# Edits to a minibinder against a bacterial HTH hxlR-type domain-containing protein

The target was a bacterial HTH hxlR-type domain-containing protein.

Target sequence: MKAEAEKDERLTCEVETTLKVIGGRWKVLIIRELLSGIKRFGELQRALPGITQKMLTQQLREMEEDGIIHRQVYAQIPPKVEYSLTPLGVSLQPILHAMHEWAVKHYYQTNINQKSQVEPI

Starting binder sequence: SLLRLLRVQIRLSEKDVRFIRRTIREDRQELREARAAGDTAEIRKARRDIRAHIRLLRADKRFVQRLKRAARAAQ

Modelled complex:
């Protein structure tokens, strides 16, 4: 068996595993919302302009399967469902912060050439 | 490498495109059922959902095309 050579190929996929967890248009935004506290479904949907109920449901299922969010059901009347980050989910914050700082730096570089024409809004 | 990360993001975004296409098919079925039931509130909701999902589909398809152009330029 040549397990050691195949083990090296599997290790090169570890960066891709992280990207699968946070990749796409919505998951980073959902994590950012949950970093500010526990949220209900409607609160998440309102915080993500343009997302639909079906899309948010699918994103949350994937994130729960990946172990980065926790879905808590409270058996009360009416039933309450809350979403929060797991410890694994919270551990993604430094990665999101690095992405944010890179984007701010890149966006500022782009906007420096247009600084004299900054629009008042 | 950058090319490898671009290819992973392309695949993730194409998965979202397939999901949205399936969701639009479900919305159209819901519209047919609402029309058959004469449920004007559900007809209006299904039409809004279809428009919203078509907007998402177009945005994601455009994003996929930009990623593919970037991947070709990086080769």
């Amino acid at each position: 068996m040549k397990a050691e050579a195949e083990k090296d190929e599997r290790l090169t996929c570890e960066v891709e595993t992280t990207l699968k967890v946070i990749g796409g248009r919505w998951k980073v935004l959902i994590i950012r919302e949950l970093l500010s506290g526990i949220k209900r479904f409607g609160e998440l949907q309102r915080a993500l302009p343009g997302i639909t109920q079906k899309m948010l449901t699918q994103q949350l299922r994937e994130m729960e399967e990946d172990g980065i969010i926790h879905r808590q059901v409270y058996a009360q009347i009416p039933p309450k469902v809350e979403y929060s980050l797991t410890p694994l989910g919270v551990s993604l914050q430094p990665i999101l912060h690095a992405m944010h700082e890179w984007a701010v730096k890149h966006y500022y570089q782009t906007n420096i050439n247009q600084k004299s024409q900054v629009e008042p809004i | 490498s950058l090319l490898r990360l671009l290819r992973v993001q392309i695949r993730l975004s194409e998965k979202d495109v397939r999901f949205i296409r399936r969701t639009i098919r479900e919305d159209r079925q819901e519209l047919r059922e609402a029309r058959a039931a004469g449920d004007t509130a559900e007809i209006r909701k299904a039409r809004r959902d279809i428009r919203a999902h078509i907007r998402l589909l177009r945005a994601d398809k455009r994003f996929v095309q930009r990623l593919k152009r970037a991947a070709r330029a990086a080769q």

All structures and binding outcomes here were computed, and none was tested by experiment.

## A59->L

A59, in the binder's second helix, only grazed target R25. With A59->L in the starting design, predicted binding was essentially unchanged. Leucine rested against R25, but the added nonpolar contact apparently counted for little. The starting design remained the current lead.

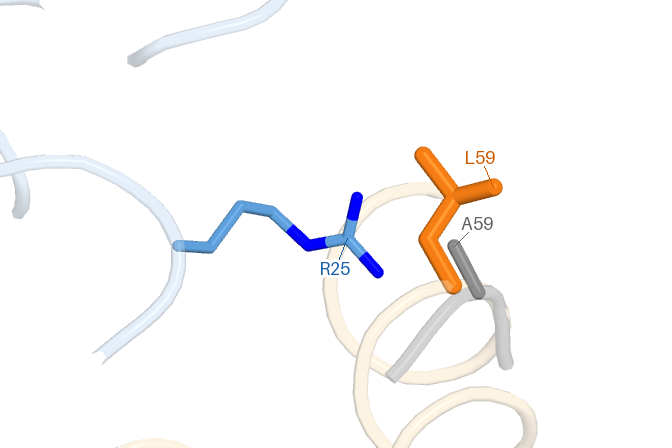
A59->L beside target R25, with the old side chain gray, the new one orange and target residues blue. Only one of the repeated predictions is pictured each time, with dashes for its possible hydrogen bonds; the text goes by what most predictions agree on, which may be fewer bonds.

## F19->L

F19, in the binder's first helix, lay against target K54, M55 and Q58. F19->L was expected to lower affinity and was dropped. The mutant could not be placed reliably on the target, perhaps because leucine cannot cover those long side chains as a flat ring does.

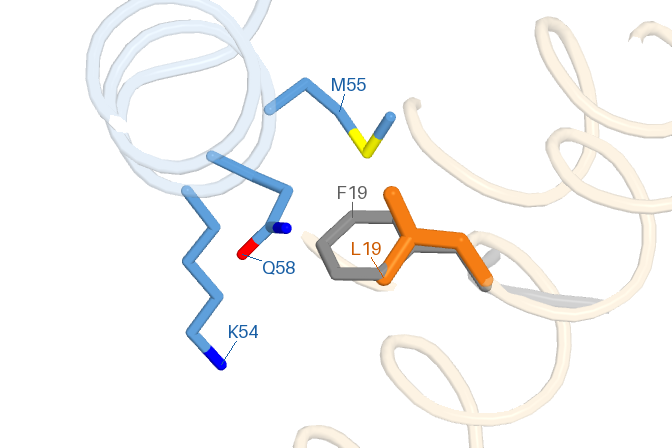
F19->L with target K54, M55 and Q58.

## Q9->T + L12->K

In the first helix, binder Q9 brushed target L19, G23 and G24, while binder L12 leaned on target L19. The pair proved neutral in the prediction and was not kept. T9 only skimmed target L19. K12 met target K20 and G23 and hydrogen-bonded to the K20 backbone, but nearby target K27 may have offset this through charge repulsion. Binder D16 also gained a hydrogen bond to target Q59, and binder L56 reached target W26.

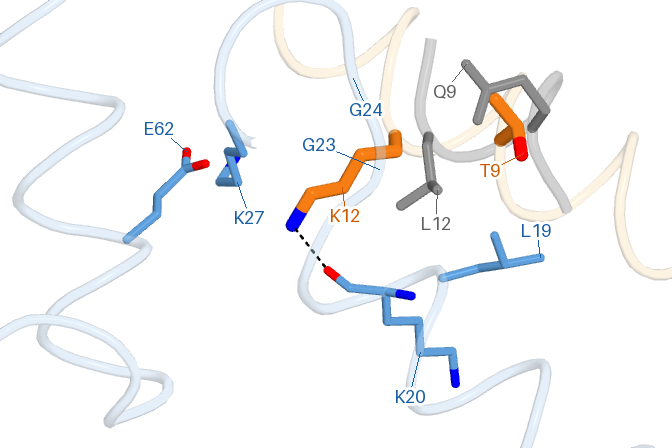
Q9->T + L12->K with target L19, K20, G23, G24, K27 and E62.

## F19->D

This edit put a short acid in place of the binder ring that covered target K54, M55 and Q58. The modelled hold loosened, and F19 stayed. No dependable binding position emerged. Aspartate offers little nonpolar surface and would be costly to bury against methionine.

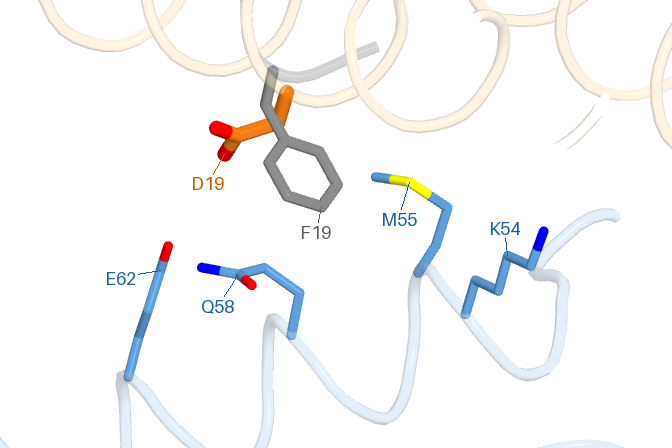
F19->D with target K54, M55, Q58 and E62.

## F19->R

Here a long, positive side chain replaced binder F19 over target K54, M55 and Q58. The mutant was a predicted regression from the current lead and was discarded. Its placement was uncertain, suggesting that length could not substitute for the ring, particularly with a like charge near K54.

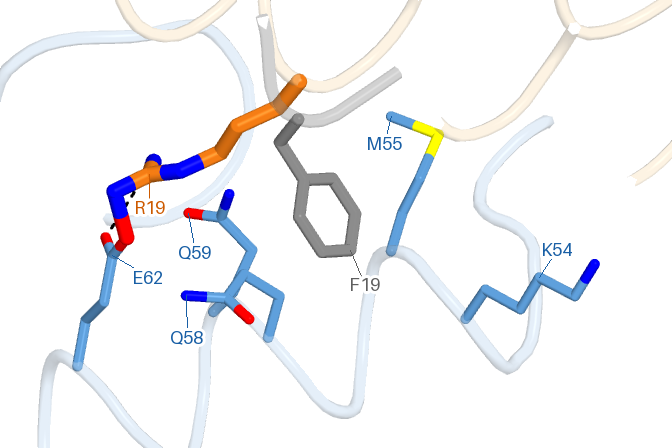
F19->R with target K54, M55, Q58, Q59 and E62.

## L12->A

Binder L12 rested on target L19. When L12->A was introduced, predicted binding improved, and this mutant became the current lead. A12 sat against target G23, binder D16 hydrogen-bonded to target Q59, and binder F63 met target R25. Glycine leaves the target's backbone exposed, so a small side chain opposite it probably let the helices settle closer.

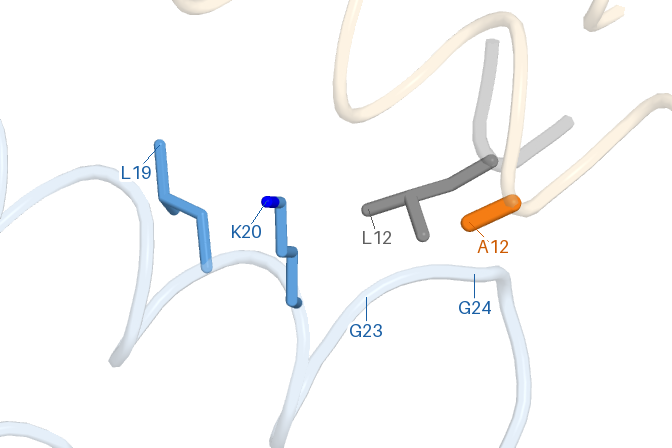
L12->A with target L19, K20, G23 and G24.

## H53->D

H53, in the binder's second helix, hydrogen-bonded to target T52 and touched both T52 and K54. H53->D was expected to leave affinity intact, and the current lead stood. Aspartate scarcely reached T52, but binder D16 and L56 gained contact with target M55, and binder E26 formed a salt bridge with target K54. These gains may have balanced the loss.

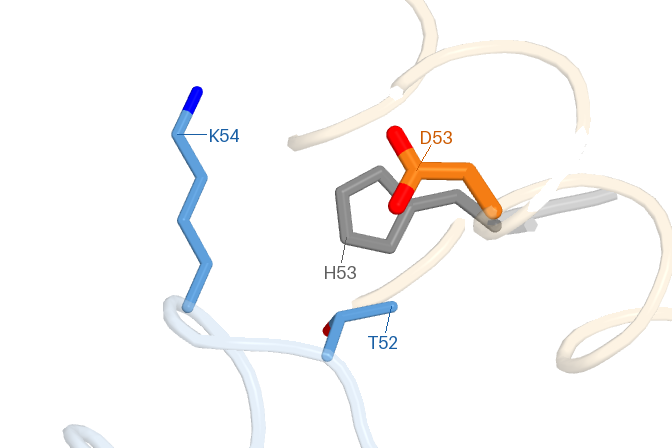
H53->D with target T52 and K54.

## F19->L with A12 present

Leucine again replaced binder F19, which still lay over target K54, M55 and Q58. The result was a large predicted setback, and the edit was rejected. Once more the binder had no reliable placement, so A12 evidently did not remove the need for the ring.

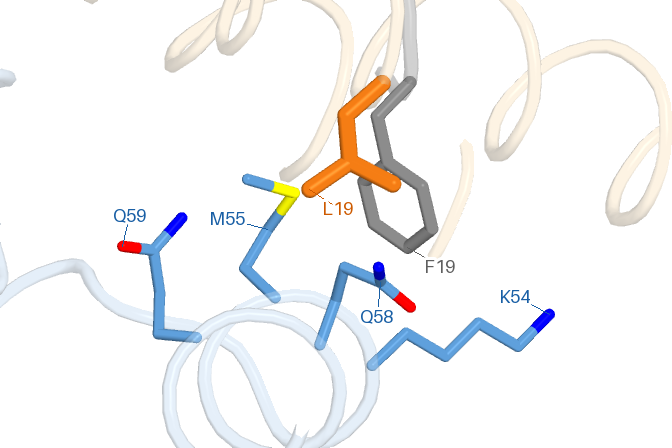
F19->L with target K54, M55, Q58 and Q59.

## L5->I + F19->H

Binder L5, early in the first helix, touched target V15 and L19, and binder F19 covered target K54, M55 and Q58. With both edits, the computed hold was far looser, and neither was kept. The model gave no trustworthy arrangement of the complex. A smaller, more polar ring at position 19 was a plausible cause, although L5->I may have contributed.

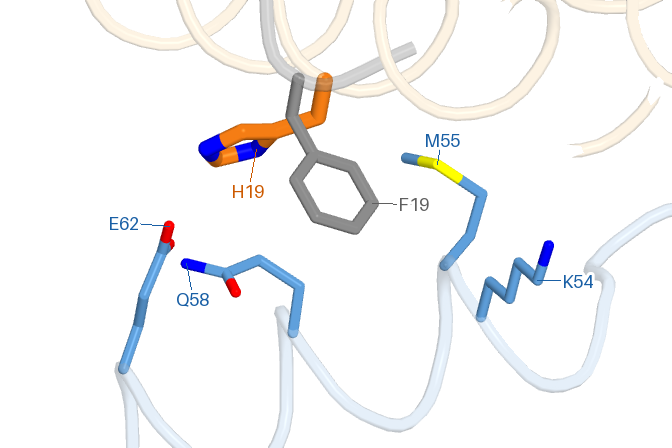
F19->H, from the L5->I + F19->H mutant, with target K54, M55, Q58 and E62.

## A12->R + F19->Y

Binder A12 sat against target G23, and binder F19 against target K54, M55 and Q58. The mutant fell far behind the current lead in predicted binding and was dropped. Y19 kept the ring's contacts and added a hydrogen bond to the K54 backbone. R12 still touched G23 and formed a salt bridge with target E62, but lay near positive target K27, while binder L56 lost target T52. Arginine's bulk and charge or tyrosine's hydroxyl could have disturbed the fit, but the contacts did not explain so large a decline.

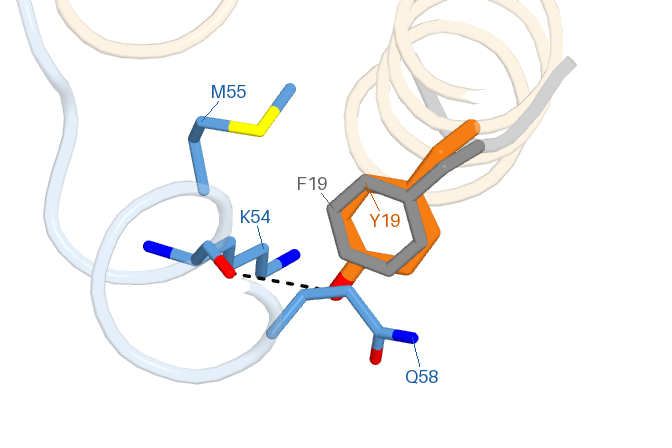
F19->Y, from the A12->R + F19->Y mutant, with target K54, M55 and Q58.

## E26->A

E26, in the binder's first helix, made only glancing contact with target K54. With E26->A, modelled binding was about the same, and the edit was not retained. Alanine made no lasting target contact. Binder Q9 gained contact with target G23, and binder H53 lost K54. E26 was probably dispensable because other binder acids lay near K54.

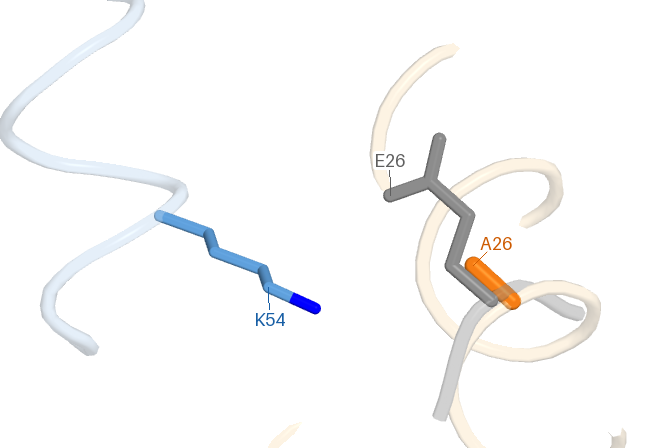
E26->A with target K54.

## D16->L

D16, in the binder's first helix, hydrogen-bonded to target Q59 despite the like charge of nearby target E62. D16->L was expected to lower affinity sharply and was discarded. The mutant lacked a credible docked position. Leucine cannot make that hydrogen bond and is bulkier, which apparently outweighed any relief from repulsion.

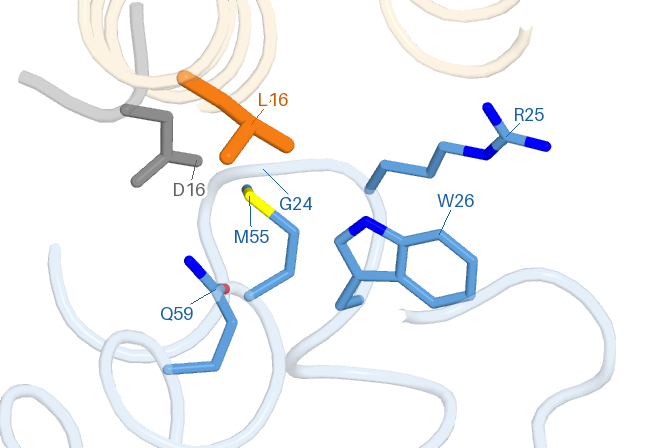
D16->L with target G24, R25, W26, M55 and Q59.

## I20->L

I20, in the binder's first helix, lay against target M55. I20->L was a predicted improvement and joined the current lead. L20 kept that contact, and binder D16 also reached M55. At the binder's N-terminus, the S1 backbone hydrogen-bonded to target T12, and R4 formed a salt bridge with target E9. Leucine branches farther from the backbone and favors helices more than isoleucine, which may have seated the whole helix better.

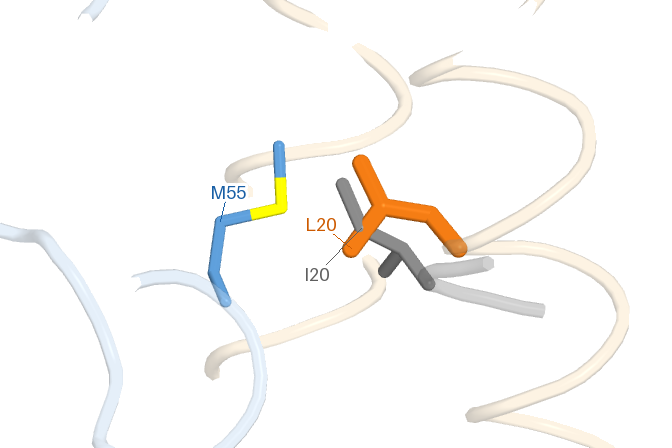
I20->L with target M55.

## S1->K

S1, at the binder's N-terminal tip, hydrogen-bonded through its backbone to target T12. S1->K loosened the predicted hold, so serine stayed. K1 made no persistent target contact. Lysine has the same backbone groups, so the loss was presumably indirect, perhaps through a shift of the tip.

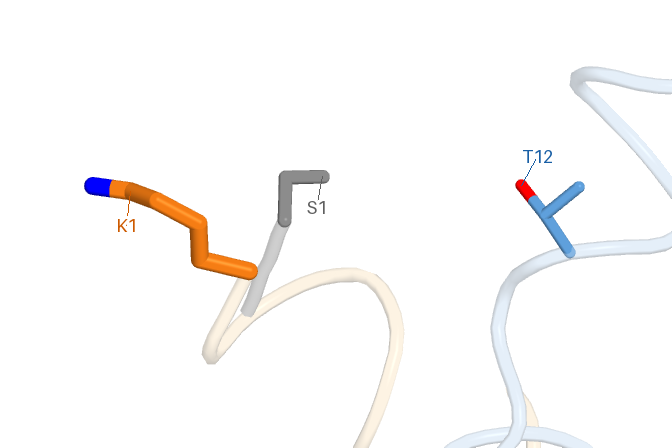
S1->K with target T12.

## E30->W

E30, in the binder's first helix, formed a salt bridge with target K54. The tryptophan mutant was level with the current lead in the prediction and was not adopted. W30 only brushed K54. The bridge was probably peripheral, with binder D27 still available to pair with the lysine.

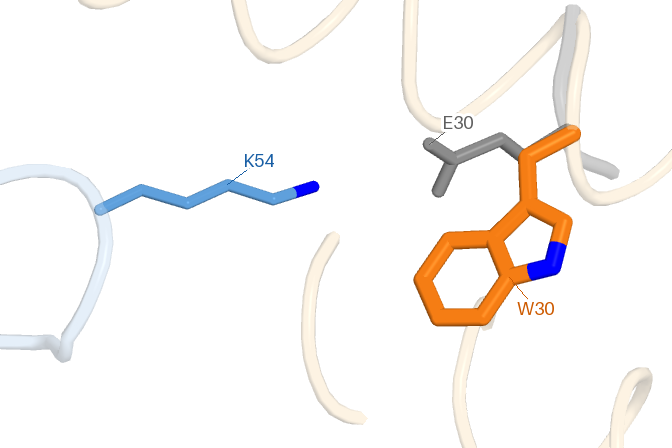
E30->W with target K54.

## S13->V + A59->E

Binder S13, in the first helix, grazed target G24, and binder A59, in the second, grazed target R25. When both edits were introduced, predicted binding improved, and the mutant became the current lead. V13 still only skimmed G24, whereas E59 lay along R25 and formed a salt bridge with it. Binder D16 and L56 lost contact with target M55. Charge pairing would fit the earlier neutral result for leucine at position 59, but neither edit was tested alone.

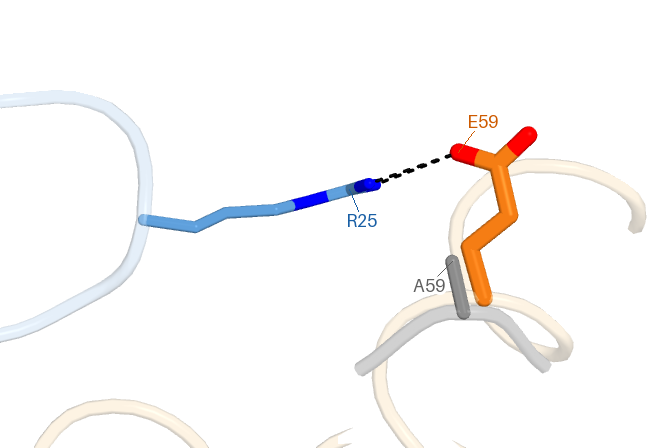
A59->E, from the S13->V + A59->E mutant, with target R25.

## The final design

The best design carried L12->A + S13->V + I20->L + A59->E. It was predicted to bind far better than the starting design, and its interface was modelled with confidence.

Final binder sequence: SLLRLLRVQIRAVEKDVRFLRRTIREDRQELREARAAGDTAEIRKARRDIRAHIRLLREDKRFVQRLKRAARAAQ

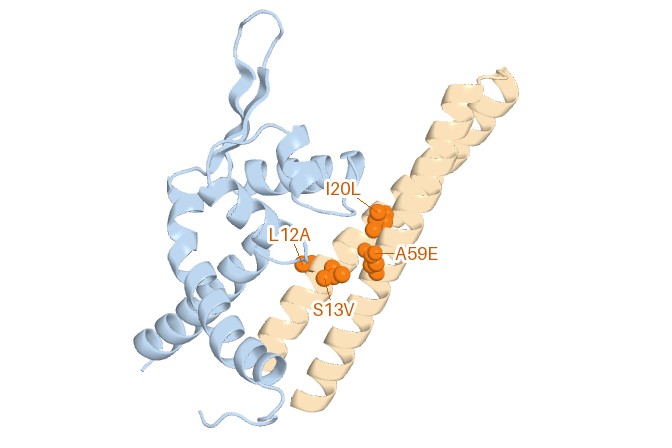
The final complex, with the target pale blue, the binder pale orange and side chains that differ from the start as orange spheres.

## What the predictions favor

The predictions favored a closely fitted first helix, with phenylalanine at binder position 19 over target K54, M55 and Q58. Leucine, aspartate and arginine there each weakened modelled binding, as did histidine and tyrosine in double mutants. Position 20 preferred leucine to isoleucine against target M55. Position 12 did best with a small alanine opposite target G23, and position 16 preferred aspartate, hydrogen-bonded to target Q59, over leucine.

Around this core, binder L5 and V8 covered target L19, and binder L56 met target W26 and T52. Complementary charges lined the interface: binder R4 with target E16, binder K15 with target E62, binder D27 and E30 with target K54, and binder E59 and D60 with target R25, which binder F63 also touched. Most of these contacts were not tested individually. Binder positions 26, 30 and 53 each tolerated a substitution.

The predictions argued against replacing binder F19, making position 16 nonpolar or putting lysine at position 1, and they gave no support to long, positive side chains at position 12 near target K27.